Q: The target is a PIN domain nuclease from unclassified Candidatus Bathyarchaeota.

Target sequence: MKVIDSSALIKYVAKEENWETVETHIKEGCKTLELAIKETANALAKKTLKNEVTVELSKEIIAHLPKIVKIAPQTEQIPKALEIAAKHKITIYDALFIALAVNTSQQLLTSDEKQAGISEKYVTTILIL

Starting antibody Fv, numbered sequentially along each chain: VH: EVQLVQSGAEVKKPGESLRISCKGSGYTFKNYYITWVRQMPGKGLEWMGRIDPANSKTNYSPSFQGHVTISADKSISTAYLQWSSLKASDTAMYYCARANHPNFSALDYWGQGTLVTVSS VL: DIQMTQSPSSLSASVGDRVTITCRASQSINNYLNWYQQKPGKAPKLLIYAADSLQSGVPSRFSGSGSGTDFTLTISSLQPEDFATYYCQQGYSSPYITFGQGTKVEIK

Modelled complex:
């Protein structure tokens, strides 16, 4: 079981470069936060404005996500996330995924180099570019 | 309404070439993988391979690699299955089916099938 | 290579019976298991995806369960239109998928 953040989840959903590697990890088991679902929906909304995906397909994708990743409690991560965000001068939103991985003693899967650089100080981190 | 409509039945001789088609309608064709499935008479379902119509990337079952060619023309919402040289053992029903991302493995809509008969 | 084994290969049942079909994977496939129904001369139809999710338009008497290696399709009260062959299929080893050998449900 690994924690997956929004950047890696979006890479998978949008079939960005190396999305197949993210798929392998998802199929082995991943958990995330409700925030990642919302950020994925926002990324798909931007793609619909560019005519890269339809609203109908985007709704299908979003409905499927809870069947392929587990949604962990978000509020319980906030105290640790605040500590991480303050120390590394990042948003609470980014720190929440690191906090989840720390609090559950699990690896973090990310596609964001800055996120990986901070996360490596706390947990084993898998970076997929 | 999502539909996959396949070309009609074919009767062929060993060594002849054949291309059968699968036309999608009622959805954005390039956004979904097209999968080909063989069913030999009285037998179960066998996965042959798939294509991403957006970029023509294919993946083949090892059993069919080099024996068939899967292609697509997204401008006419059509996928193809092709043999350069048919064998009698190619006698079967052939289905196309689509899969949606991110669950490429679930085949949610199927064509009606194309019966291919290869006899000497 | 992931092998899918269905049990039984065939069964006979009466209208109104509860029917259970099992599918076993040679390794863990998490919840990446789909079920299909095929009537004679017809294309397969997706019933269940992700082990337990009912496809749109499929009657609620169909249900799926299981995870890992052992999966079950249940028909709570068999109807005349349910006499068909049922296939399980794994989607774990993408791009490769594997079907089970099928289970034929016949009129008793």
């Amino acid at each position: 079981m690994k924690v997956i953040d929004s950047s890696a989840l979006i890479k998978y959903v949008a079939k960005e470069e190396n999305w197949e590697t993210v798929e392998t990890h998802i199929k082995e088991g991943c958990k995330t936060l409700e925030l990642a679902i919302k950020e994925t929906a926002n990324a798909l909304a931007k793609k619909t404005l560019k005519n890269e995906v339809t609203v109908e397909l985007s709704k299908e994708i979003i409905a499927h996500l809870p069947k392929i990743v587990k949604i962990a409690p978000q509020t319980e991560q906030i105290p640790k996330a605040l500590e991480i965000a303050a120390k590394h001068k990042i948003t609470i939103y980014d720190a929440l995924f690191i906090a989840l991985a720390v609090n559950t003693s699990q690896q973090l899967l990310t596609s964001d180099e800055k996120q990986a650089g901070i996360s490596e100080k706390y947990v084993t981190t898998i970076l997929i570019l | 309404e999502v539909q996959l409509v396949q070309s009609g039945a074919e009767v062929k001789k060993p060594g002849e070439s054949l291309r059968i088609s699968c036309k999608g309608s009622g959805y954005t064709f390039k956004n979904y993988y097209i999968t080909w499935v063989r069913q030999m008479p009285g037998k179960g379902l066998e996965w042959m391979g798939r294509i991403d119509p957006a970029n023509s990337k294919t993946n083949y079952s090892p059993s069919f690699q080099g024996h068939v060619t899967i292609s697509a023309d997204k401008s006419i919402s059509t996928a193809y299955l092709q043999w350069s040289s048919l064998k009698a053992s190619d006698t079967a029903m052939y289905y196309c089916a689509r899969a949606n991302h991110p669950n490429f493995s679930a085949l949610d809509y199927w064509g009606q099938g194309t019966l291919v008969t290869v006899s000497s | 290579d992931i092998q899918m084994t269905q049990s039984p290969s065939s069964l006979s049942a009466s209208v109104g019976d509860r029917v259970t079909i099992t599918c076993r994977a040679s390794q863990s496939i998490n919840n990446y298991l789909n079920w299909y129904q095929q009537k004679p001369g017809k294309a397969p139809k997706l019933l269940i995806y992700a082990a337990d999710s009912l496809q749109s338009g499929v009657p609620s008497r169909f249900s799926g369960s299981g995870s890992g290696t052992d999966f079950t399709l249940t028909i709570s009260s068999l109807q005349p239109e349910d006499f068909a062959t049922y296939y399980c299929q794994q989607g774990y080893s993408s791009p490769y998928i594997t079907f089970g050998q099928g289970t034929k449900v016949e009129i008793k």

A: All structures and binding effects here are predictions from computer-modelled interfaces, not measurements.

Q: The first step is heavy-chain P102G + light-chain Y92P. What happens?

A: P102, in CDR-H3, rests against target Y12, I61 and I68, while Y92, in CDR-L3, lies against target K27. The pair is predicted to impair binding severely, and no reliable bound structure emerges. Glycine may loosen one loop while proline distorts the other, and both mutations remove packing surface. The starting antibody remains the parent sequence.

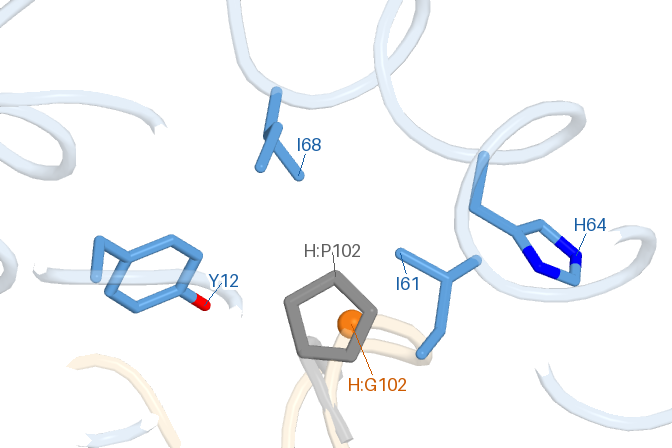
Heavy-chain P102G is shown near target Y12, I61, H64 and I68, with the old side chain gray, the new residue orange and target residues blue. Only one of the repeated predictions is pictured each time, with dashes for its possible hydrogen bonds; a bond that most other predictions lack is treated as absent in the text.

Q: What about light-chain Y32M + Y49H?

A: Y32 in CDR-L1 touches target K27. Framework Y49 lies against target H64 and K67 and hydrogen-bonds to the lysine. Replacing both brings a large predicted loss and leaves the binding geometry uncertain. The broad tyrosine rings probably suit the long hydrocarbon stems of these lysines, though either mutation could be responsible.

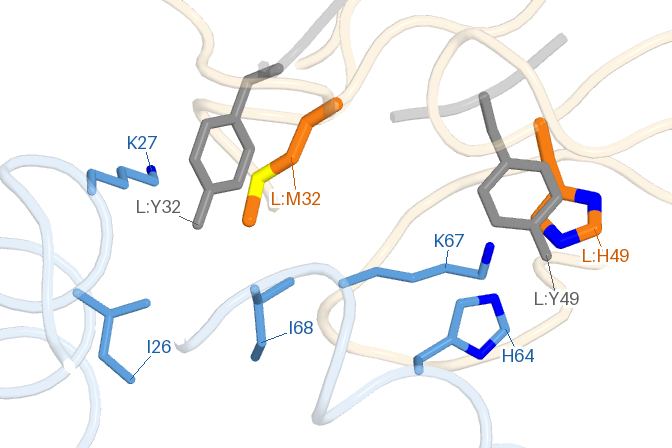
Light-chain Y32M + Y49H appear with target I26, K27, H64, K67 and I68.

Q: How does heavy-chain P102L + light-chain N30E fare?

A: P102 sits on the hydrophobic patch of target Y12, I61 and I68, and N30 in CDR-L1 hydrogen-bonds to the backbone of target K27. This step is predicted to impair binding. Leucine keeps the proline's contacts and adds target V13, and heavy-chain H101 gains a backbone hydrogen bond to target Y12, but glutamate only grazes K27. Losing the N30 bond or the proline's rigidity may outweigh the additions.

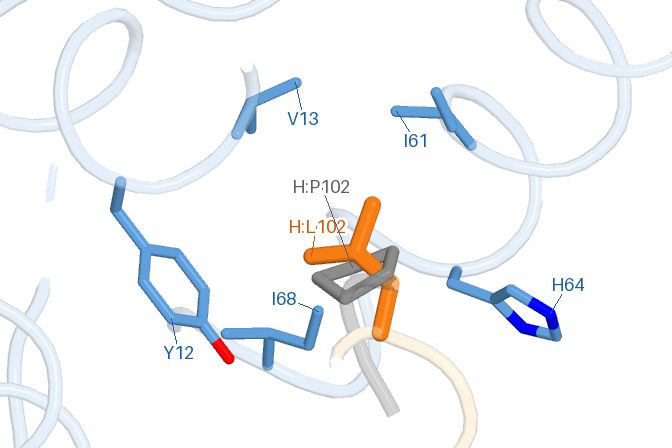
Heavy-chain P102L is drawn among target Y12, V13, I61, H64 and I68.

Q: And heavy-chain Y32F + F104D?

A: Y32 in CDR-H1 contacts target L57 and hydrogen-bonds to target E60, while F104 in CDR-H3 has no consistent partner. The predicted loss is large. Phenylalanine keeps L57 but cannot bond to E60, and aspartate lands near target E23, where like charges probably repel. Heavy-chain N31 also leaves L57, and heavy-chain K57 loses its salt bridge to target E20.

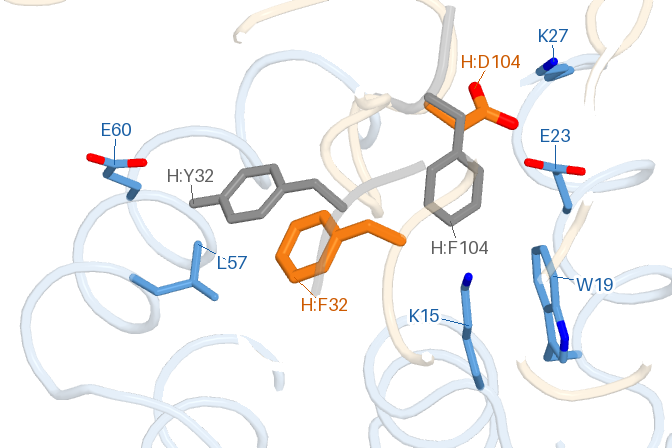
Heavy-chain Y32F + F104D are shown with target residues including E23, L57 and E60.

Q: What does light-chain Y49R + A50Y do?

A: Y49 covers target H64 and K67, and A50 in CDR-L2 just brushes K67. The result is a predicted loss. Arginine forms a salt bridge with target E60 and a hydrogen bond to H64, and the new tyrosine meets H64 and K67, but light-chain Y32 comes off target K27. The added bulk may shift the light chain, costing more than the new contacts return.

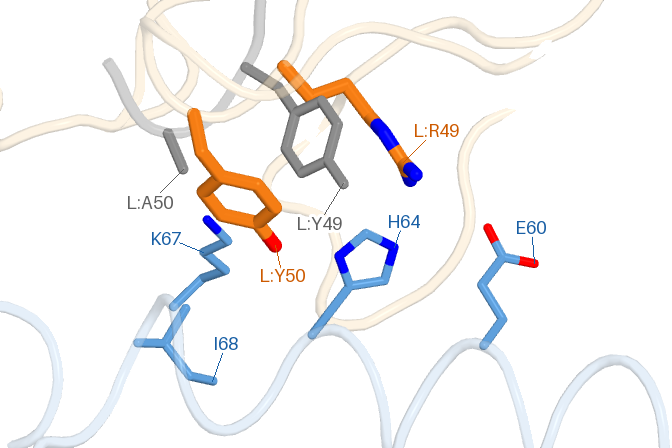
Light-chain Y49R + A50Y appear beside target E60, H64, K67 and I68.

Q: Next is light-chain Y32F + S94M. What changes?

A: Y32 leans on target K27, and S94 in CDR-L3 scarcely reaches target E23 and K27. Predicted binding is about the same, so the parent sequence stays. Phenylalanine contacts target I26, K27 and I68, methionine meets E23, and heavy-chain H101 adds target L57 and I61. This suggests that the ring matters more than the hydroxyl at light-chain position 32.

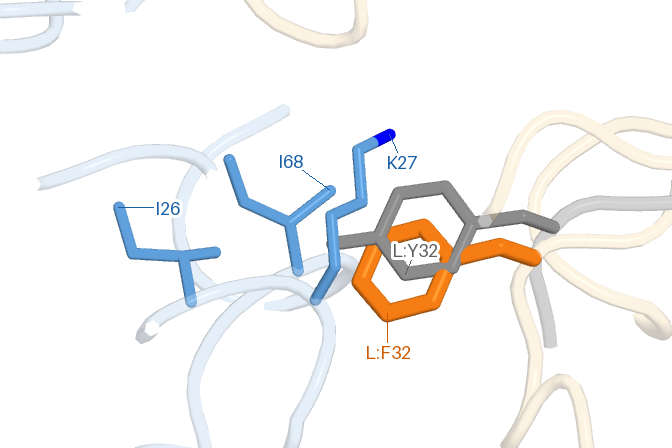
Light-chain Y32F is drawn with target I26, K27 and I68.

Q: What follows from heavy-chain N31V + light-chain Y32D?

A: N31 in CDR-H1 touches target L57, and Y32 supplies the ring against target K27. Together the mutations are predicted to impair binding sharply, with no dependable placement of the antibody. An aspartate near lysine might seem attractive, but it probably cannot replace the ring's packing. The valine may also contribute.

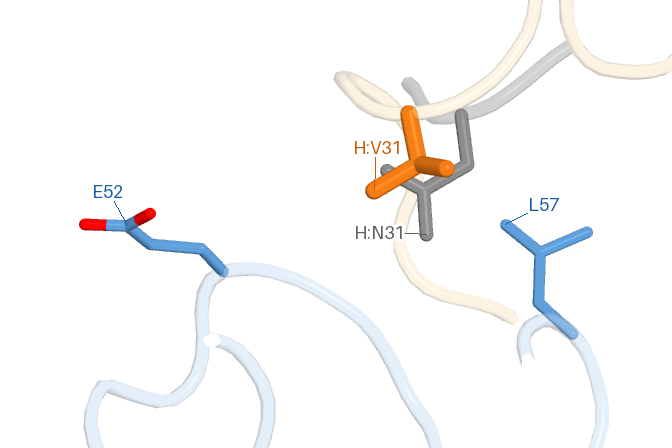
Heavy-chain N31V is shown near target E52 and L57.

Q: How about heavy-chain F104I + light-chain Y49W?

A: F104 lacks a stable target contact, while Y49 lies on target H64 and K67 and bonds to the latter. The prediction is essentially unchanged, and neither mutation is kept. Isoleucine finds no steady partner, and tryptophan preserves the packing without the hydrogen bond. Light-chain D52 gains a salt bridge to K67, and heavy-chain Y33 meets target K15. A large aromatic face seems sufficient at light-chain position 49.

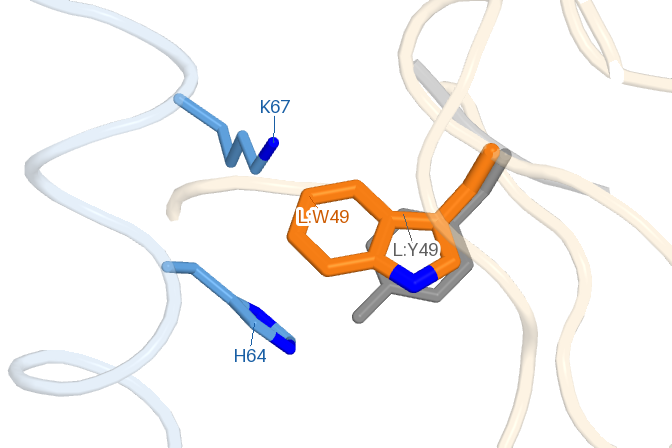
Light-chain Y49W appears with target H64 and K67.

Q: What is the effect of light-chain Y92T + S94Y?

A: Y92 rests on target K27, with S94 at the fringe of target E23 and K27. A large predicted loss follows, and the complex is too uncertain to assign contacts. Threonine may cover the lysine poorly, or the new tyrosine may crowd the interface.

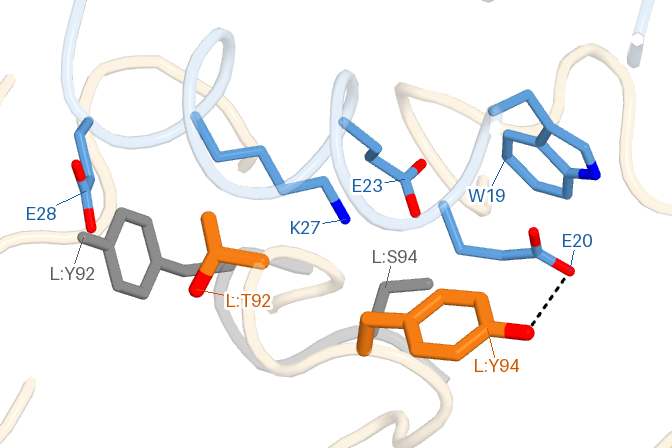
Light-chain Y92T + S94Y are drawn with target W19, E20, E23, K27 and E28.

Q: And heavy-chain N103S + F104L, in CDR-H3?

A: N103 contacts target H64, whereas F104 has no regular partner. These mutations are predicted to impair binding. Leucine reaches target I68, but serine gives up H64 and only skims I68. Position 103 may need a side chain long enough to reach the histidine.

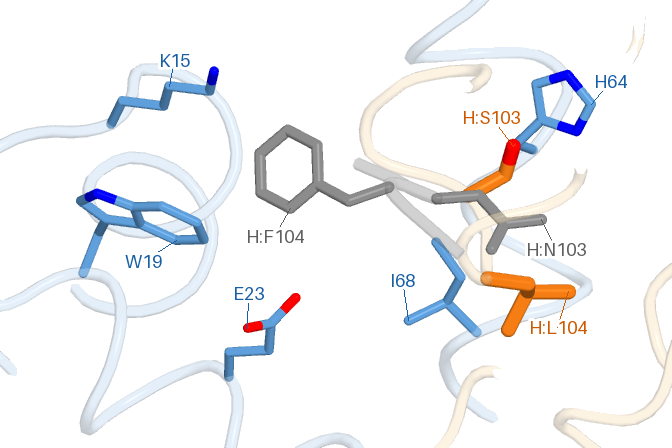
Heavy-chain N103S + F104L are shown with target K15, W19, E23, H64 and I68.

Q: Where does heavy-chain D52G + light-chain Y49A lead?

A: D52 in CDR-H2 makes a salt bridge with target K15, and Y49 covers target H64 and K67. The predicted loss is severe, with no trustworthy bound arrangement. The likely cause is removing a charge pair and an aromatic surface at once, though their shares cannot be separated.

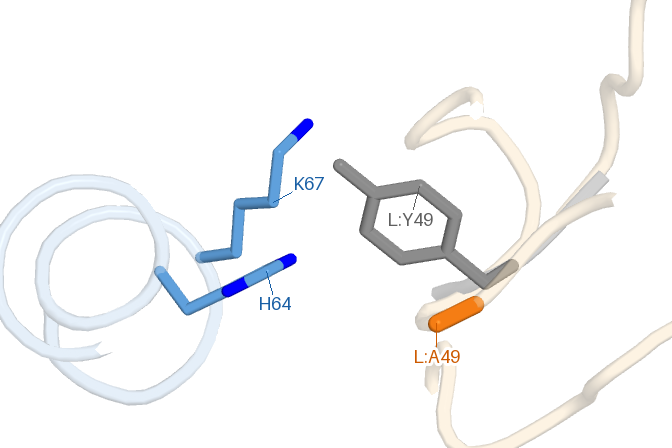
Light-chain Y49A appears near target H64 and K67.

Q: What about heavy-chain Y32H + D52V?

A: Y32 engages target L57 and E60, and D52 pairs with target K15. This step is predicted to impair binding greatly, and the antibody's position is unresolved. Valine cannot form the salt bridge. Both steps that remove D52 fare badly, which suggests that it matters, although each includes another mutation.

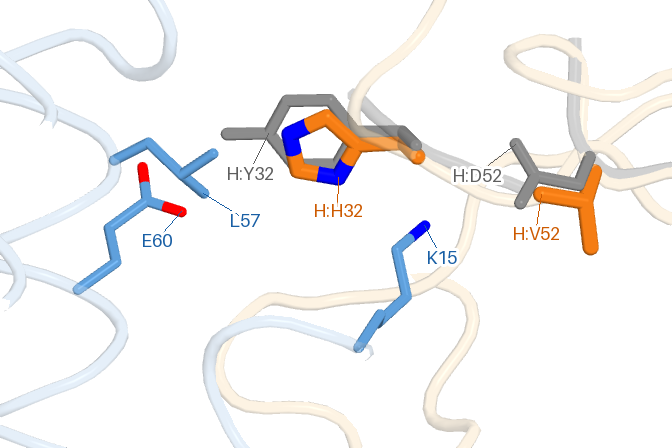
Heavy-chain Y32H + D52V are overlaid on the parent sequence's pose, beside target K15, L57 and E60.

Q: How does heavy-chain S105Y + light-chain I97L fare?

A: Neither S105 in CDR-H3 nor I97 in CDR-L3 touches the target consistently. The pair is predicted to improve binding, and both enter the parent sequence. Tyrosine lies against target E23 and hydrogen-bonds to it, while leucine has no steady contact. Heavy-chain Y33 gains a hydrogen bond to target K15, and the heavy-chain H101 backbone gains one to target Y12, although heavy-chain K57 loses its bridge to target E20. The tyrosine's longer reach plausibly explains the gain, but leucine could help indirectly.

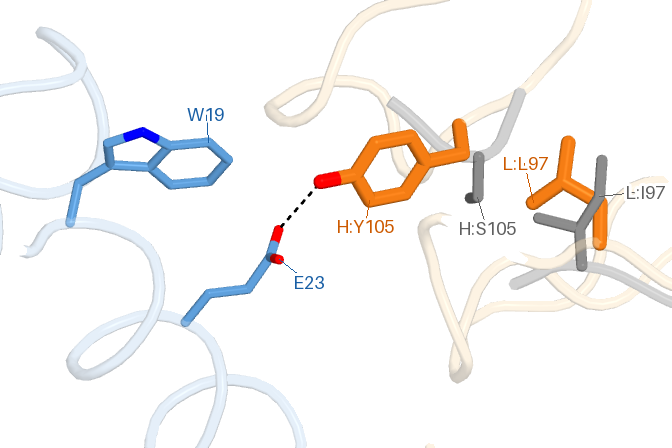
Heavy-chain S105Y + light-chain I97L are drawn with target W19 and E23.

Q: On that parent sequence, what does heavy-chain F104I + light-chain Y92T do?

A: F104 now rests on target K67 and I68, and Y92 both covers target K27 and makes a backbone hydrogen bond to it. There is a large predicted loss. Isoleucine hardly reaches I68, and threonine keeps only the backbone bond. Heavy-chain H101 loses its backbone bond to target Y12, while heavy-chain P102 regains target Y12 and I68, and the bridge to target E20 returns. Lost aromatic packing is the likely cost. Y92T has now appeared twice with large predicted losses, but F104I may also matter in this setting.

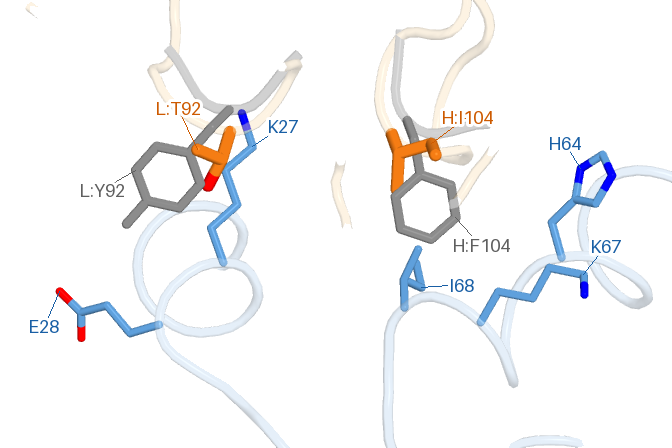
Heavy-chain F104I + light-chain Y92T appear with target K27, E28, H64, K67 and I68.

Q: What happens with heavy-chain N31D + N103K?

A: N31 touches target L57, and N103 touches target H64. The outcome is a predicted gain, so both mutations are carried forward. Each new side chain keeps the same partner, and heavy-chain H101 adds a hydrogen bond to the backbone of target V13. Neither new charge forms a salt bridge, and the contacts do not clearly explain the gain.

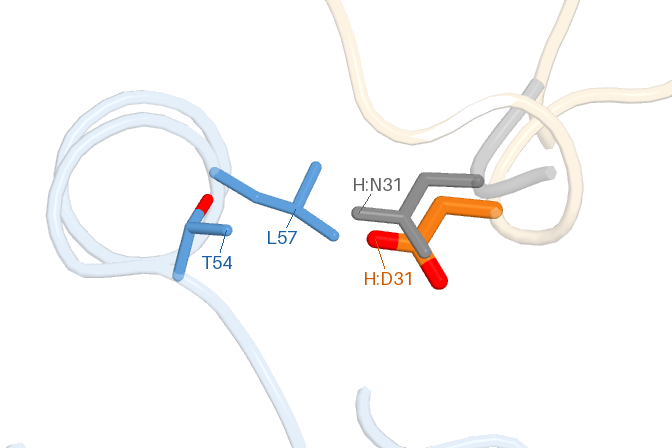
Heavy-chain N31D is shown beside target T54 and L57.

Q: And heavy-chain Y32F + Y105W?

A: Y32 hydrogen-bonds to target E60, and Y105 both touches and bonds to target E23. Predicted binding holds roughly level, leaving the parent sequence as it is. Phenylalanine contacts target L57, while tryptophan bonds to E23 and leans on target W19. Heavy-chain H101 loses its bond to target V13. New packing may offset the lost bonds, and position 105 appears to accept either aromatic hydrogen-bond donor.

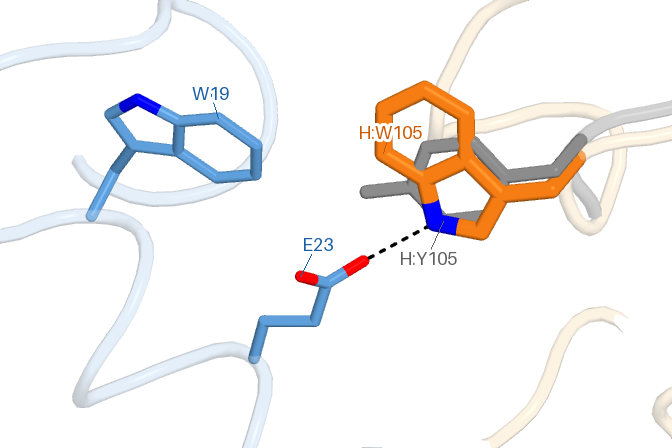
Heavy-chain Y105W is drawn with target W19 and E23.

Q: What comes of heavy-chain Y32R + N100F?

A: Y32 bonds to target E60, and N100 in CDR-H3 only brushes target L57. This step is predicted to improve binding, and both mutations are kept. Arginine makes a salt bridge with E60, and phenylalanine spreads across target L57, E60 and I61. Heavy-chain P102 trades I61 for target H64, and light-chain Y49 regains packing against target K67. Charge pairing and fuller coverage of this helix probably help, though neither mutation is tested alone.

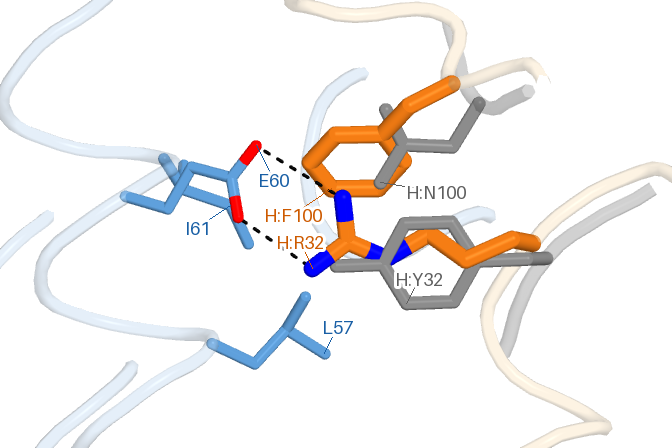
Heavy-chain Y32R + N100F appear with target L57, E60 and I61.

Q: Which design comes out best overall?

A: It is the one carrying heavy-chain N31D + Y32R + N100F + N103K + S105Y and light-chain I97L. It shows a large predicted gain over the start, and its interface is modelled with confidence.

Final sequence: VH: EVQLVQSGAEVKKPGESLRISCKGSGYTFKDRYITWVRQMPGKGLEWMGRIDPANSKTNYSPSFQGHVTISADKSISTAYLQWSSLKASDTAMYYCARAFHPKFYALDYWGQGTLVTVSS VL: DIQMTQSPSSLSASVGDRVTITCRASQSINNYLNWYQQKPGKAPKLLIYAADSLQSGVPSRFSGSGSGTDFTLTISSLQPEDFATYYCQQGYSSPYLTFGQGTKVEIK

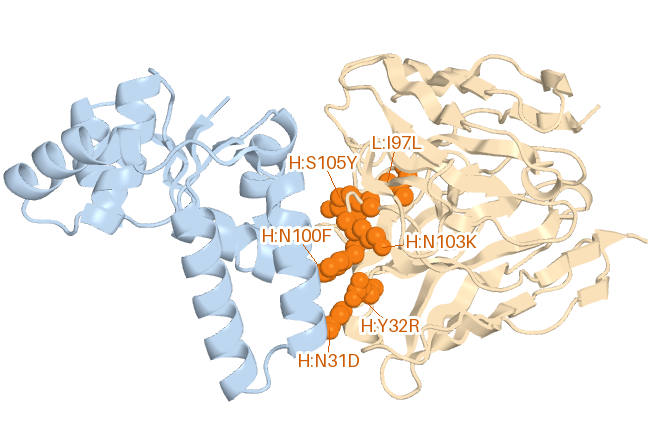
The whole final complex shows the target in pale blue and the antibody in pale orange, with side chains that differ from the start as orange spheres.

Q: What does this target want from a binder?

A: The predictions favor a CDR-H3 that covers the target's helices with rings. Heavy-chain F100 lies on target L57, E60 and I61, heavy-chain H101 on target Y12, K15 and W19, and heavy-chain F104 on target K67 and I68. Heavy-chain P102 and K103 meet target H64, and an aromatic donor at position 105, tyrosine or tryptophan, suits target E23.

Around that core they favor complementary charges, with heavy-chain R32 opposite target E60 and heavy-chain D52 opposite target K15. They also favor aromatics at light-chain positions 32 and 92 against target K27, light-chain N30 bonding to that lysine's backbone, and tyrosine or tryptophan at light-chain position 49 against target H64 and K67.

They disfavor replacing those light-chain rings with smaller or charged residues, removing heavy-chain D52 or P102, shortening heavy-chain position 103, and placing an acid near target E23. Because the mutations come in pairs, these single-position preferences remain inferences, and extra contacts alone do not guarantee a predicted gain.